The target was flavodoxin from the TACK group of archaea.

Target sequence: MDVLKKLVAFYSLTGNTRFVAEKIAEQLNADLCEVTDKNHKKGKTLFLKGGYASIRQKLTEIEVTKPINDYDLVIVGSPVWAGKIAPAIRTFLATNDFSDKQVAFFVTVGGNKTKKTFENIKKTIEAKPTVKGLAITKPLDNQKETQEQVVEWCRQLKNE

Starting nanobody, numbered sequentially along the chain: QVQLQESGGGSVQAGGSLTLSCAASGYTSSRGVSGWFRQAPGKENEGVAAILASGGSTTYADSVKGRFTISRDNAKDTVYLRMNSLKPEDTAIYYCASIFPNPRSLGLAKYWGQGTQVTVSS

The two are predicted to dock like this:
């Protein structure tokens, strides 16, 4: 009986998403993968610069601290800015193949609405997440509540 | 080392059809974002169609919607562009390109083919 290998991949600018990613990794005994945006200040698109209409959202140059290949479950986290996930996570989702993996998503927000954000993520990778996506409001400002949300969400993932 | 090889270009009359192929070799265990671009004489590079790594999610330039179809055969590591109802405006060099995780580093690998000519006459 094989033990599932679990990864939490995330992008974080202000530390909010990192805080949640670390709590999830602790709960699940998962590895962490930080996705960084090499072009954050430049805002460049990769090979689709002249044909932006071919992809509805910009891609950027990224690096990861760990490849996803050997993992069975990949949990992906992003801040949401103006209703959209960070360009680094959009690029991570678009360029990796998740077809042989279980996936789950979380976002950190300053506001309330995340339904369209999760719908867009599902379309990008054409996968059915194992559980409903987790949305956490201002986790660094609400650390106790965040921990409670993470524990419950991770319990649901374990029951999958 | 990945190499991309286009094929299927040529000359056709307006209203005709062509199918372009882009075969990847040298590194075939990962799949990424693949797409087709074209460059007509004196014009900038134009994105035509793209297909995402995880599946059949596709997008098209407005100028080709309903006429062109991008697809991918993962078993053959080949991306196709089926072009129907061709117009003289579609005359260009067509390039395939792919972006995927670099197997030897922690970043992305980006590759372009050498291009294939498509000529559509009136």
């Amino acid at each position: 009986m094989d033990v599932l290998k679990k990864l939490v991949a995330f992008y974080s600018l202000t530390g909010n998403t990192r805080f949640v990613a670390e709590k999830i990794a602790e709960q699940l005994n998962a590895d962490l993968c930080e996705v960084t945006d090499k072009n954050h200040k430049k805002g460049k698109t990769l090979f689709l610069k002249g044909g932006y209409a071919s992809i509805r959202q910009k891609l950027t140059e990224i690096e990861v601290t760990k490849p996803i290949n050997d993992y069975d479950l990949v949990i992906v986290g992003s801040p949401v800015w103006a209703g959209k996930i960070a360009p680094a996570i959009r690029t991570f989702l678009a360029t990796n193949d998740f077809s042989d993996k279980q996936v789950a998503f979380f976002v950190t927000v300053g506001g309330n609405k995340t339904k369209k954000t999760f719908e867009n993520i599902k379309k990008t990778i054409e996968a059915k997440p194992t559980v409903k996506g987790l949305a956490i409001t201002k986790p660094l400002d609400n650390q106790k509540e965040t921990q409670e949300q993470v524990v419950e969400w991770c319990r649901q993932l374990k029951n999958e | 080392q990945v190499q991309l090889q286009e094929s299927g270009g040529g000359s056709v009359q307006a209203g005709g059809s062509l199918t372009l192929s882009c075969a990847a070799s040298g590194y075939t265990s990962s799949r990424g974002v693949s797409g087709w671009f074209r460059q007509a004489p004196g014009k900038e590079n134009e994105g035509v169609a793209a297909i995402l790594a995880s599946g059949g999610s596709t997008t098209y330039a407005d100028s080709v919607k309903g006429r062109f179809t991008i697809s991918r055969d993962n078993a053959k590591d080949t991306v196709y562009l089926r072009m129907n109802s061709l117009k003289p405006e579609d005359t260009a060099i067509y390039y395939c390109a792919s972006i995927f995780p670099n197997p030897r580093s922690l970043g992305l690998a980006k590759y372009w083919g050498q291009g294939t000519q498509v000529t559509v006459s009136s």

All structures and binding outcomes here came from computed models of the interface, and none was measured.

The first mutant carried G32S in the nanobody's CDR1, where the glycine only grazed target T95. The replacement was predicted to weaken binding, and the complex could no longer be modelled reliably. So slight a contact explains little, though glycine may have allowed a backbone shape that serine disfavors. The starting design remained the baseline.

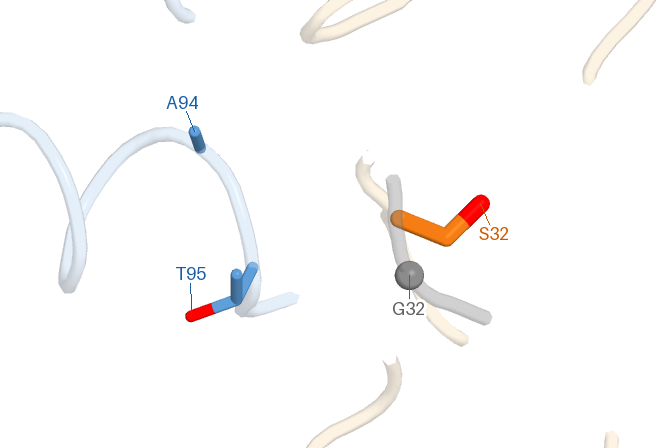
G32S near target A94 and T95, with the old side chain in gray, the new one in orange and target residues in blue. Here and below, any dashes link polar atoms that lie close in one sampled model; the text counts only contacts that most of the models share.

G35I replaced another CDR1 glycine, this one in marginal contact with target F47. The modelled interface improved, and the mutant became the baseline. The isoleucine lay against target Y52, while nanobody G47 gained a backbone hydrogen bond to target G51 and nanobody A97 lost contact with target F47. A nonpolar side chain probably filled space beside the tyrosine ring that glycine had left empty.

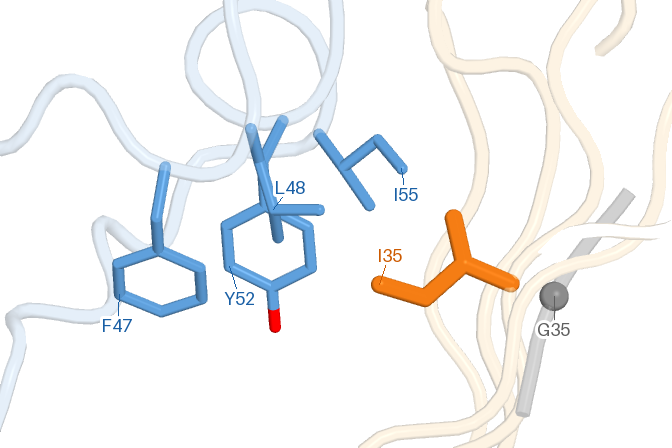
G35I with target F47, L48, Y52 and I55.

K110D reversed the charge of a CDR3 lysine that rested on target F47 and formed a salt bridge with target E61. It was computed to be strongly unfavorable, with no dependable binding geometry. Aspartate would face the glutamate with a like charge and lack the long aliphatic stem that had covered the phenylalanine.

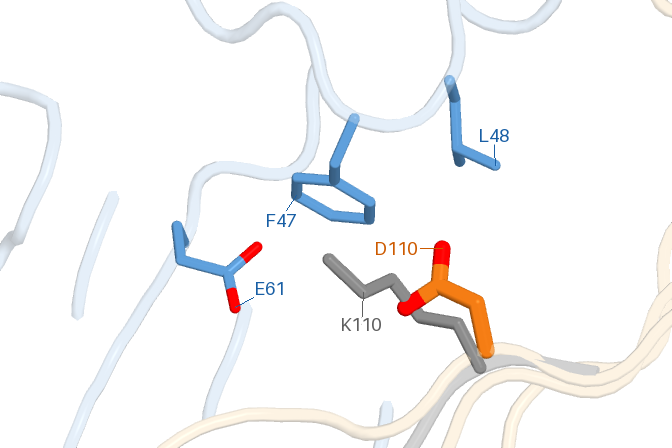
K110D laid onto the baseline pose, with target F47, L48 and E61.

In CDR1, V33N altered a valine lying at the fringe of target L59, A94 and T95. The modelled interaction got much weaker, and the nanobody's placement became uncertain. A polar amide may have been poorly accommodated in these largely nonpolar surroundings, even though the valine's contacts had been light.

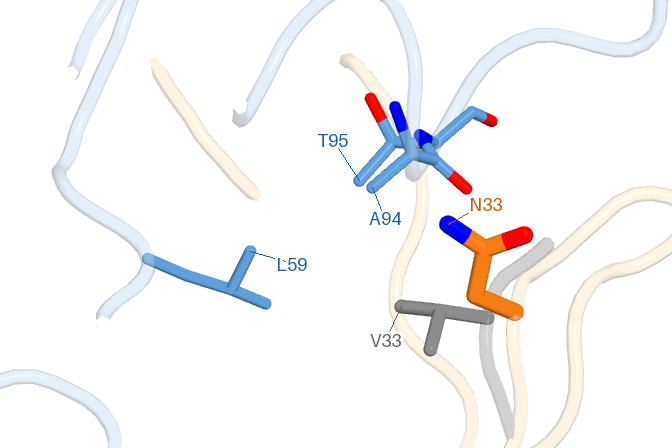
V33N superposed on the baseline pose, beside target L59, A94 and T95.

The next mutant combined S57D and T59H in CDR2 with L108T in CDR3. S57 had skirted target K123, T124 and E126, T59 had leaned on target I55, and L108 had sat against target I62 and T95. The modelled interface deteriorated sharply, leaving no trustworthy pose. An acid near target E126 or a shorter, more polar residue at 108 could have been costly, but the effects could not be separated.

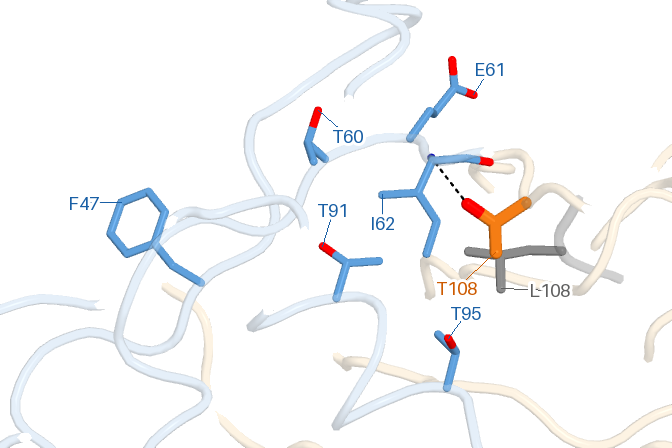
L108T among target F47, E61, I62, T91 and T95.

L108I then changed only that leucine, which contacted target I62 and T95. This was predicted to weaken binding greatly, and the docking was again unreliable. Since the two residues are isomers, shape was the likely issue. Isoleucine, like the threonine before it, branches next to the backbone and may not fit where leucine did.

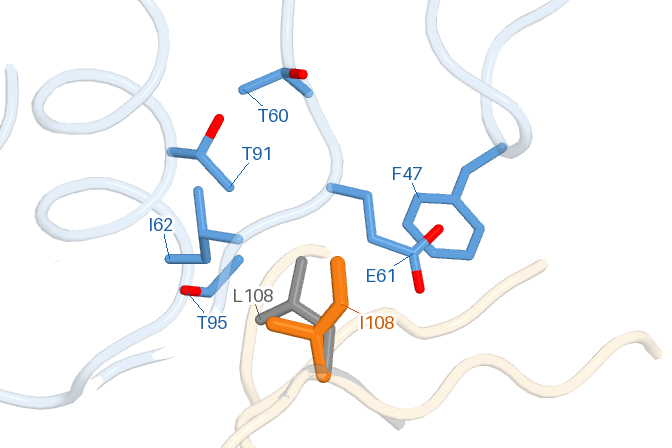
L108I among target F47, E61, I62, T91 and T95.

A53M, S54D and L106T were made together. In CDR2, A53 had a backbone hydrogen bond with target A94 and touched target T95 and N96, while S54 hydrogen-bonded to the backbone of target F98 and contacted that residue and target I125. In CDR3, L106 paired backbones with target V64 and lay against it and target T65. The combination was computed to be highly unfavorable and gave no credible pose. Crowding at 53, loss of the serine hydroxyl and reduced nonpolar surface at 106 were all plausible causes.

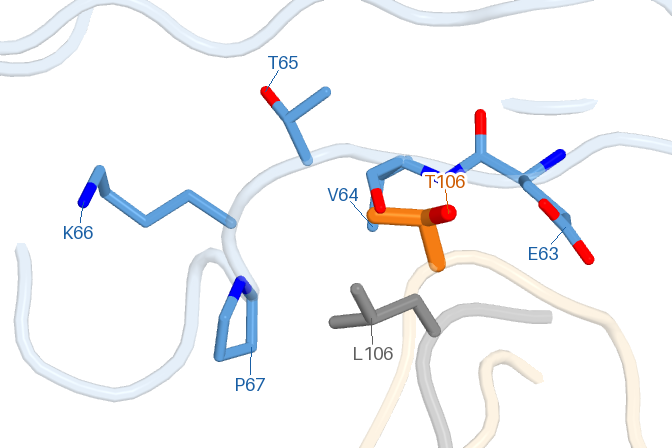
L106T laid onto the baseline pose, along target E63 to P67.

R31D put an acid in place of a CDR1 arginine that brushed target T95 and D97. The modelled interaction became far weaker, with no well-defined arrangement of the partners. The arginine probably complemented the charge of target D97 even without close contact, whereas aspartate would repel it.

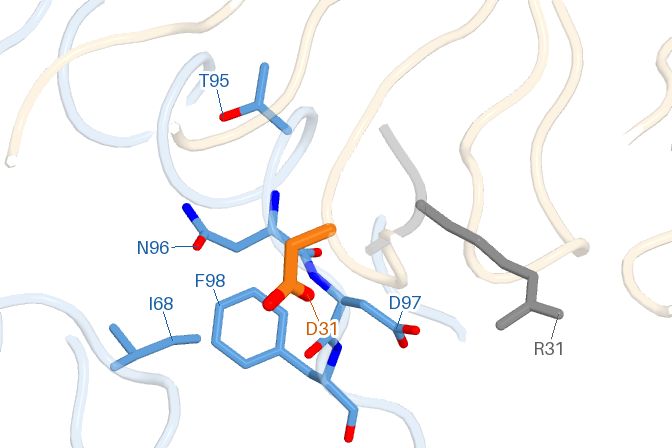
R31D superposed on the baseline pose, near target T95, N96 and D97.

P101Y exchanged a CDR3 proline that made only glancing contact with target T95 and N96. The modelled interface deteriorated. The tyrosine nevertheless touched target V64 and N96 and formed a backbone hydrogen bond with target T95. Nanobody P103 reached target N69, and nanobody L106 traded target T65 for P67. These contacts did not explain the decline, although the bulky ring may have strained the loop.

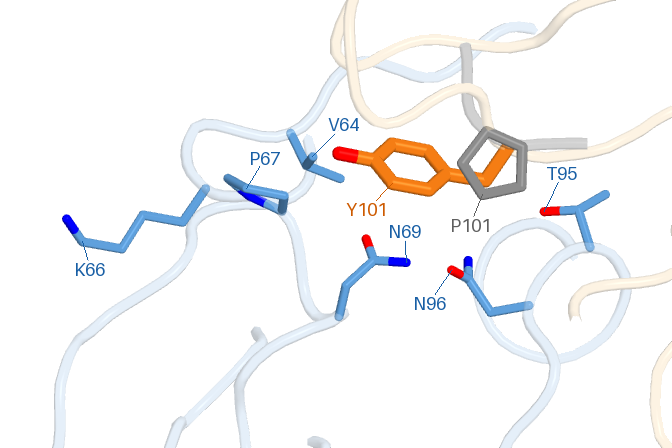
P101Y with target V64, P67, N69, T95 and N96.

Another mutant joined G55H in CDR2 to L106M and G107L in CDR3. G55 had been at the edge of target I125 and E126, and G107 at the edge of target I62 and E63, while L106 had held its backbone bond to target V64 and contacts with target V64 and T65. The set was predicted to weaken binding severely, and no reliable complex emerged. The CDR3 replacements may have disturbed the backbone pairing, but no single change could be blamed.

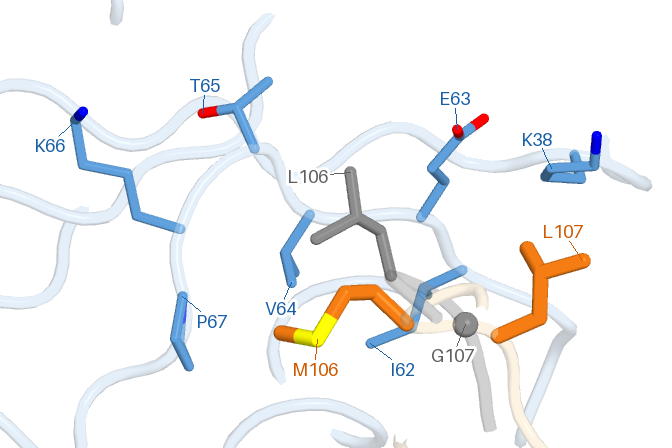
L106M and G107L along target I62 to P67.

With the baseline still carrying only G35I, P101I revisited the proline lying loosely beside target T95 and N96. The replacement was computed to be favorable and was carried forward. The isoleucine contacted target I62, nanobody L106 gained target P67, and nanobody L108 gained target T91, although a salt bridge between nanobody D62 and target R56 was lost. A compact aliphatic side chain apparently suited this hydrophobic spot better than either proline or tyrosine.

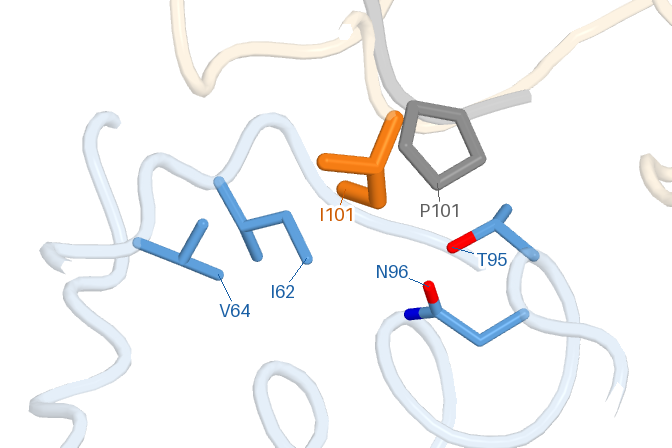
P101I with target I62, V64, T95 and N96.

L106I altered the leucine that now stretched along target V64, T65, K66 and P67 while pairing backbones with target V64. The modelled interaction got much weaker. Isoleucine kept the hydrogen bond and the contact with target V64 but lost the rest of that stretch. Leucine's branching farther from the backbone probably gave it the necessary reach and shape.

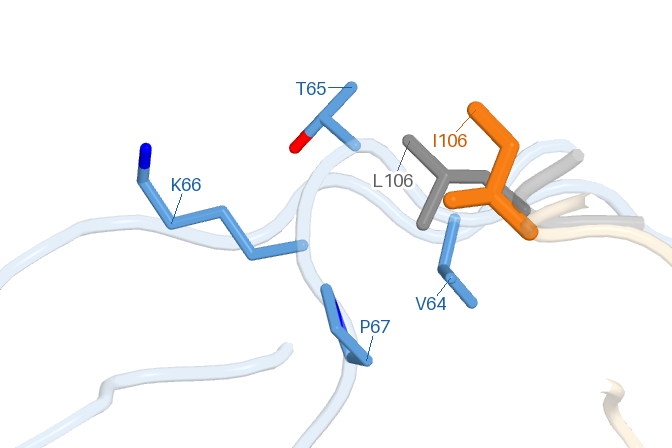
L106I beside target V64, T65, K66 and P67.

V33I, G55W and P103T placed a replacement in each CDR. V33 had rested on target A94 and T95, G55 had scarcely reached target E126, and P103 had lain against target P67. Together they were predicted to strengthen binding, and all three entered the baseline. The tryptophan contacted target V103 and E126, I33 only skimmed target L59, A94 and T95, and T103 stayed on target P67.

Elsewhere, nanobody T59 met target I55, nanobody L108 met target L46, and the salt bridge from nanobody D62 to target R56 returned. Nanobody R31 lost a salt bridge with target D97, and nanobody S54 lost contact with target I125. Burial of the large indole was an attractive explanation for the gain, but no mutant isolated it.

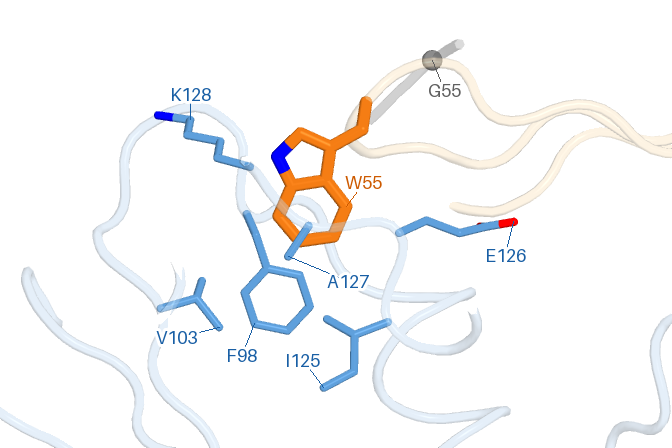
G55W, with the previous nanobody laid onto the new pose, near target F98, V103, I125 and E126.

G107P replaced the CDR3 glycine that lightly touched target I62 and E63. The modelled interface deteriorated badly, and the binding mode became uncertain. Proline restricts the backbone and has no amide hydrogen, so it may have distorted the segment between nanobody L106 and L108.

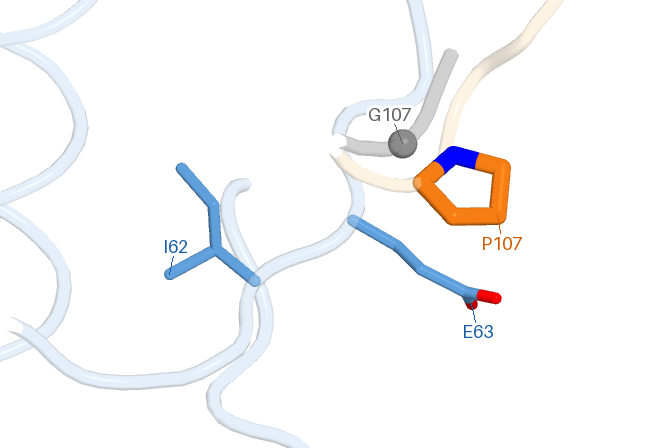
G107P next to target I62 and E63.

L52I changed a CDR2 leucine that sat against target A94. The modelled interaction got stronger, and the replacement was kept. Isoleucine retained that contact, while nanobody W55 gained both a contact with target L93 and a hydrogen bond to its backbone, and nanobody N45 reached target K49. The benefit seemed indirect, perhaps a slight reseating of CDR2 that settled the tryptophan.

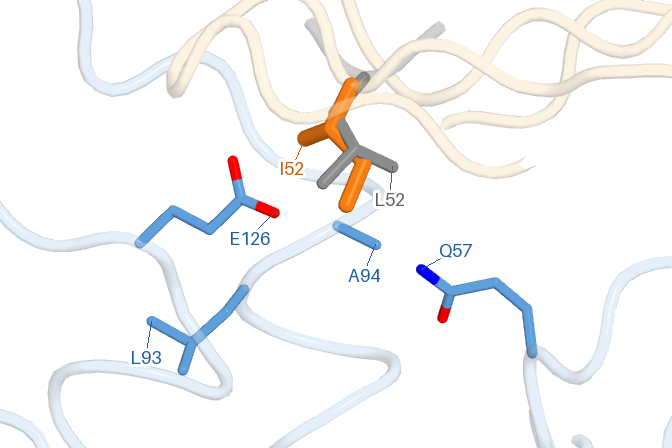
L52I with target Q57, L93, A94 and E126.

The best design overall carried V33I, G35I, L52I, G55W, P101I and P103T. It had a confidently modelled interface and was predicted to bind far more strongly than the starting nanobody.

Final sequence: QVQLQESGGGSVQAGGSLTLSCAASGYTSSRGISIWFRQAPGKENEGVAAIIASWGSTTYADSVKGRFTISRDNAKDTVYLRMNSLKPEDTAIYYCASIFINTRSLGLAKYWGQGTQVTVSS

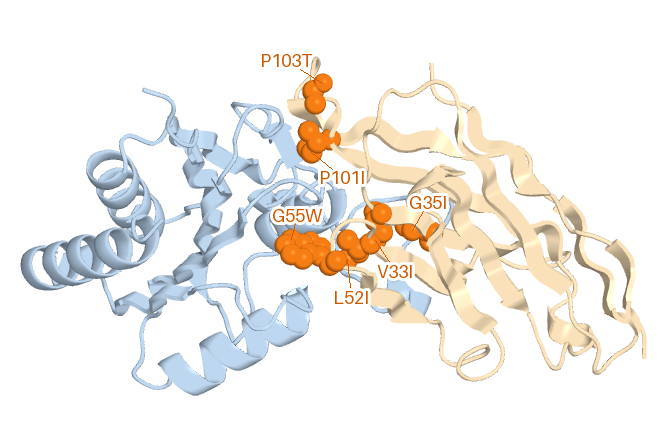
The final complex, with the target in pale blue, the nanobody in pale orange and the changed side chains as orange spheres.

For this target, the predictions favored nonpolar side chains of particular shapes. In CDR3, leucine at 106 lay along target V64 and P67, leucine at 108 covered target I62, T91 and T95, and isoleucine at 101 filled in beside target I62 and V64. Backbone hydrogen bonds from 106 to target V64 and from 101 to target T95 accompanied this packing. Isoleucine also suited position 35, against target Y52, and position 52, against target A94. Tryptophan at 55 met target L93, F98 and V103, though its own contribution was never separated from those of nanobody I33 and T103.

The models also favored keeping basic residues at 110 and 31, opposite target E61 and D97, and glycine at 32 and 107. They argued against aspartate at 31 or 110, serine at 32, asparagine at 33, tyrosine at 101 and proline at 107. Even leucine and isoleucine were not interchangeable, since the swap that was predicted to help at 52 was strongly disfavored at 106 and 108.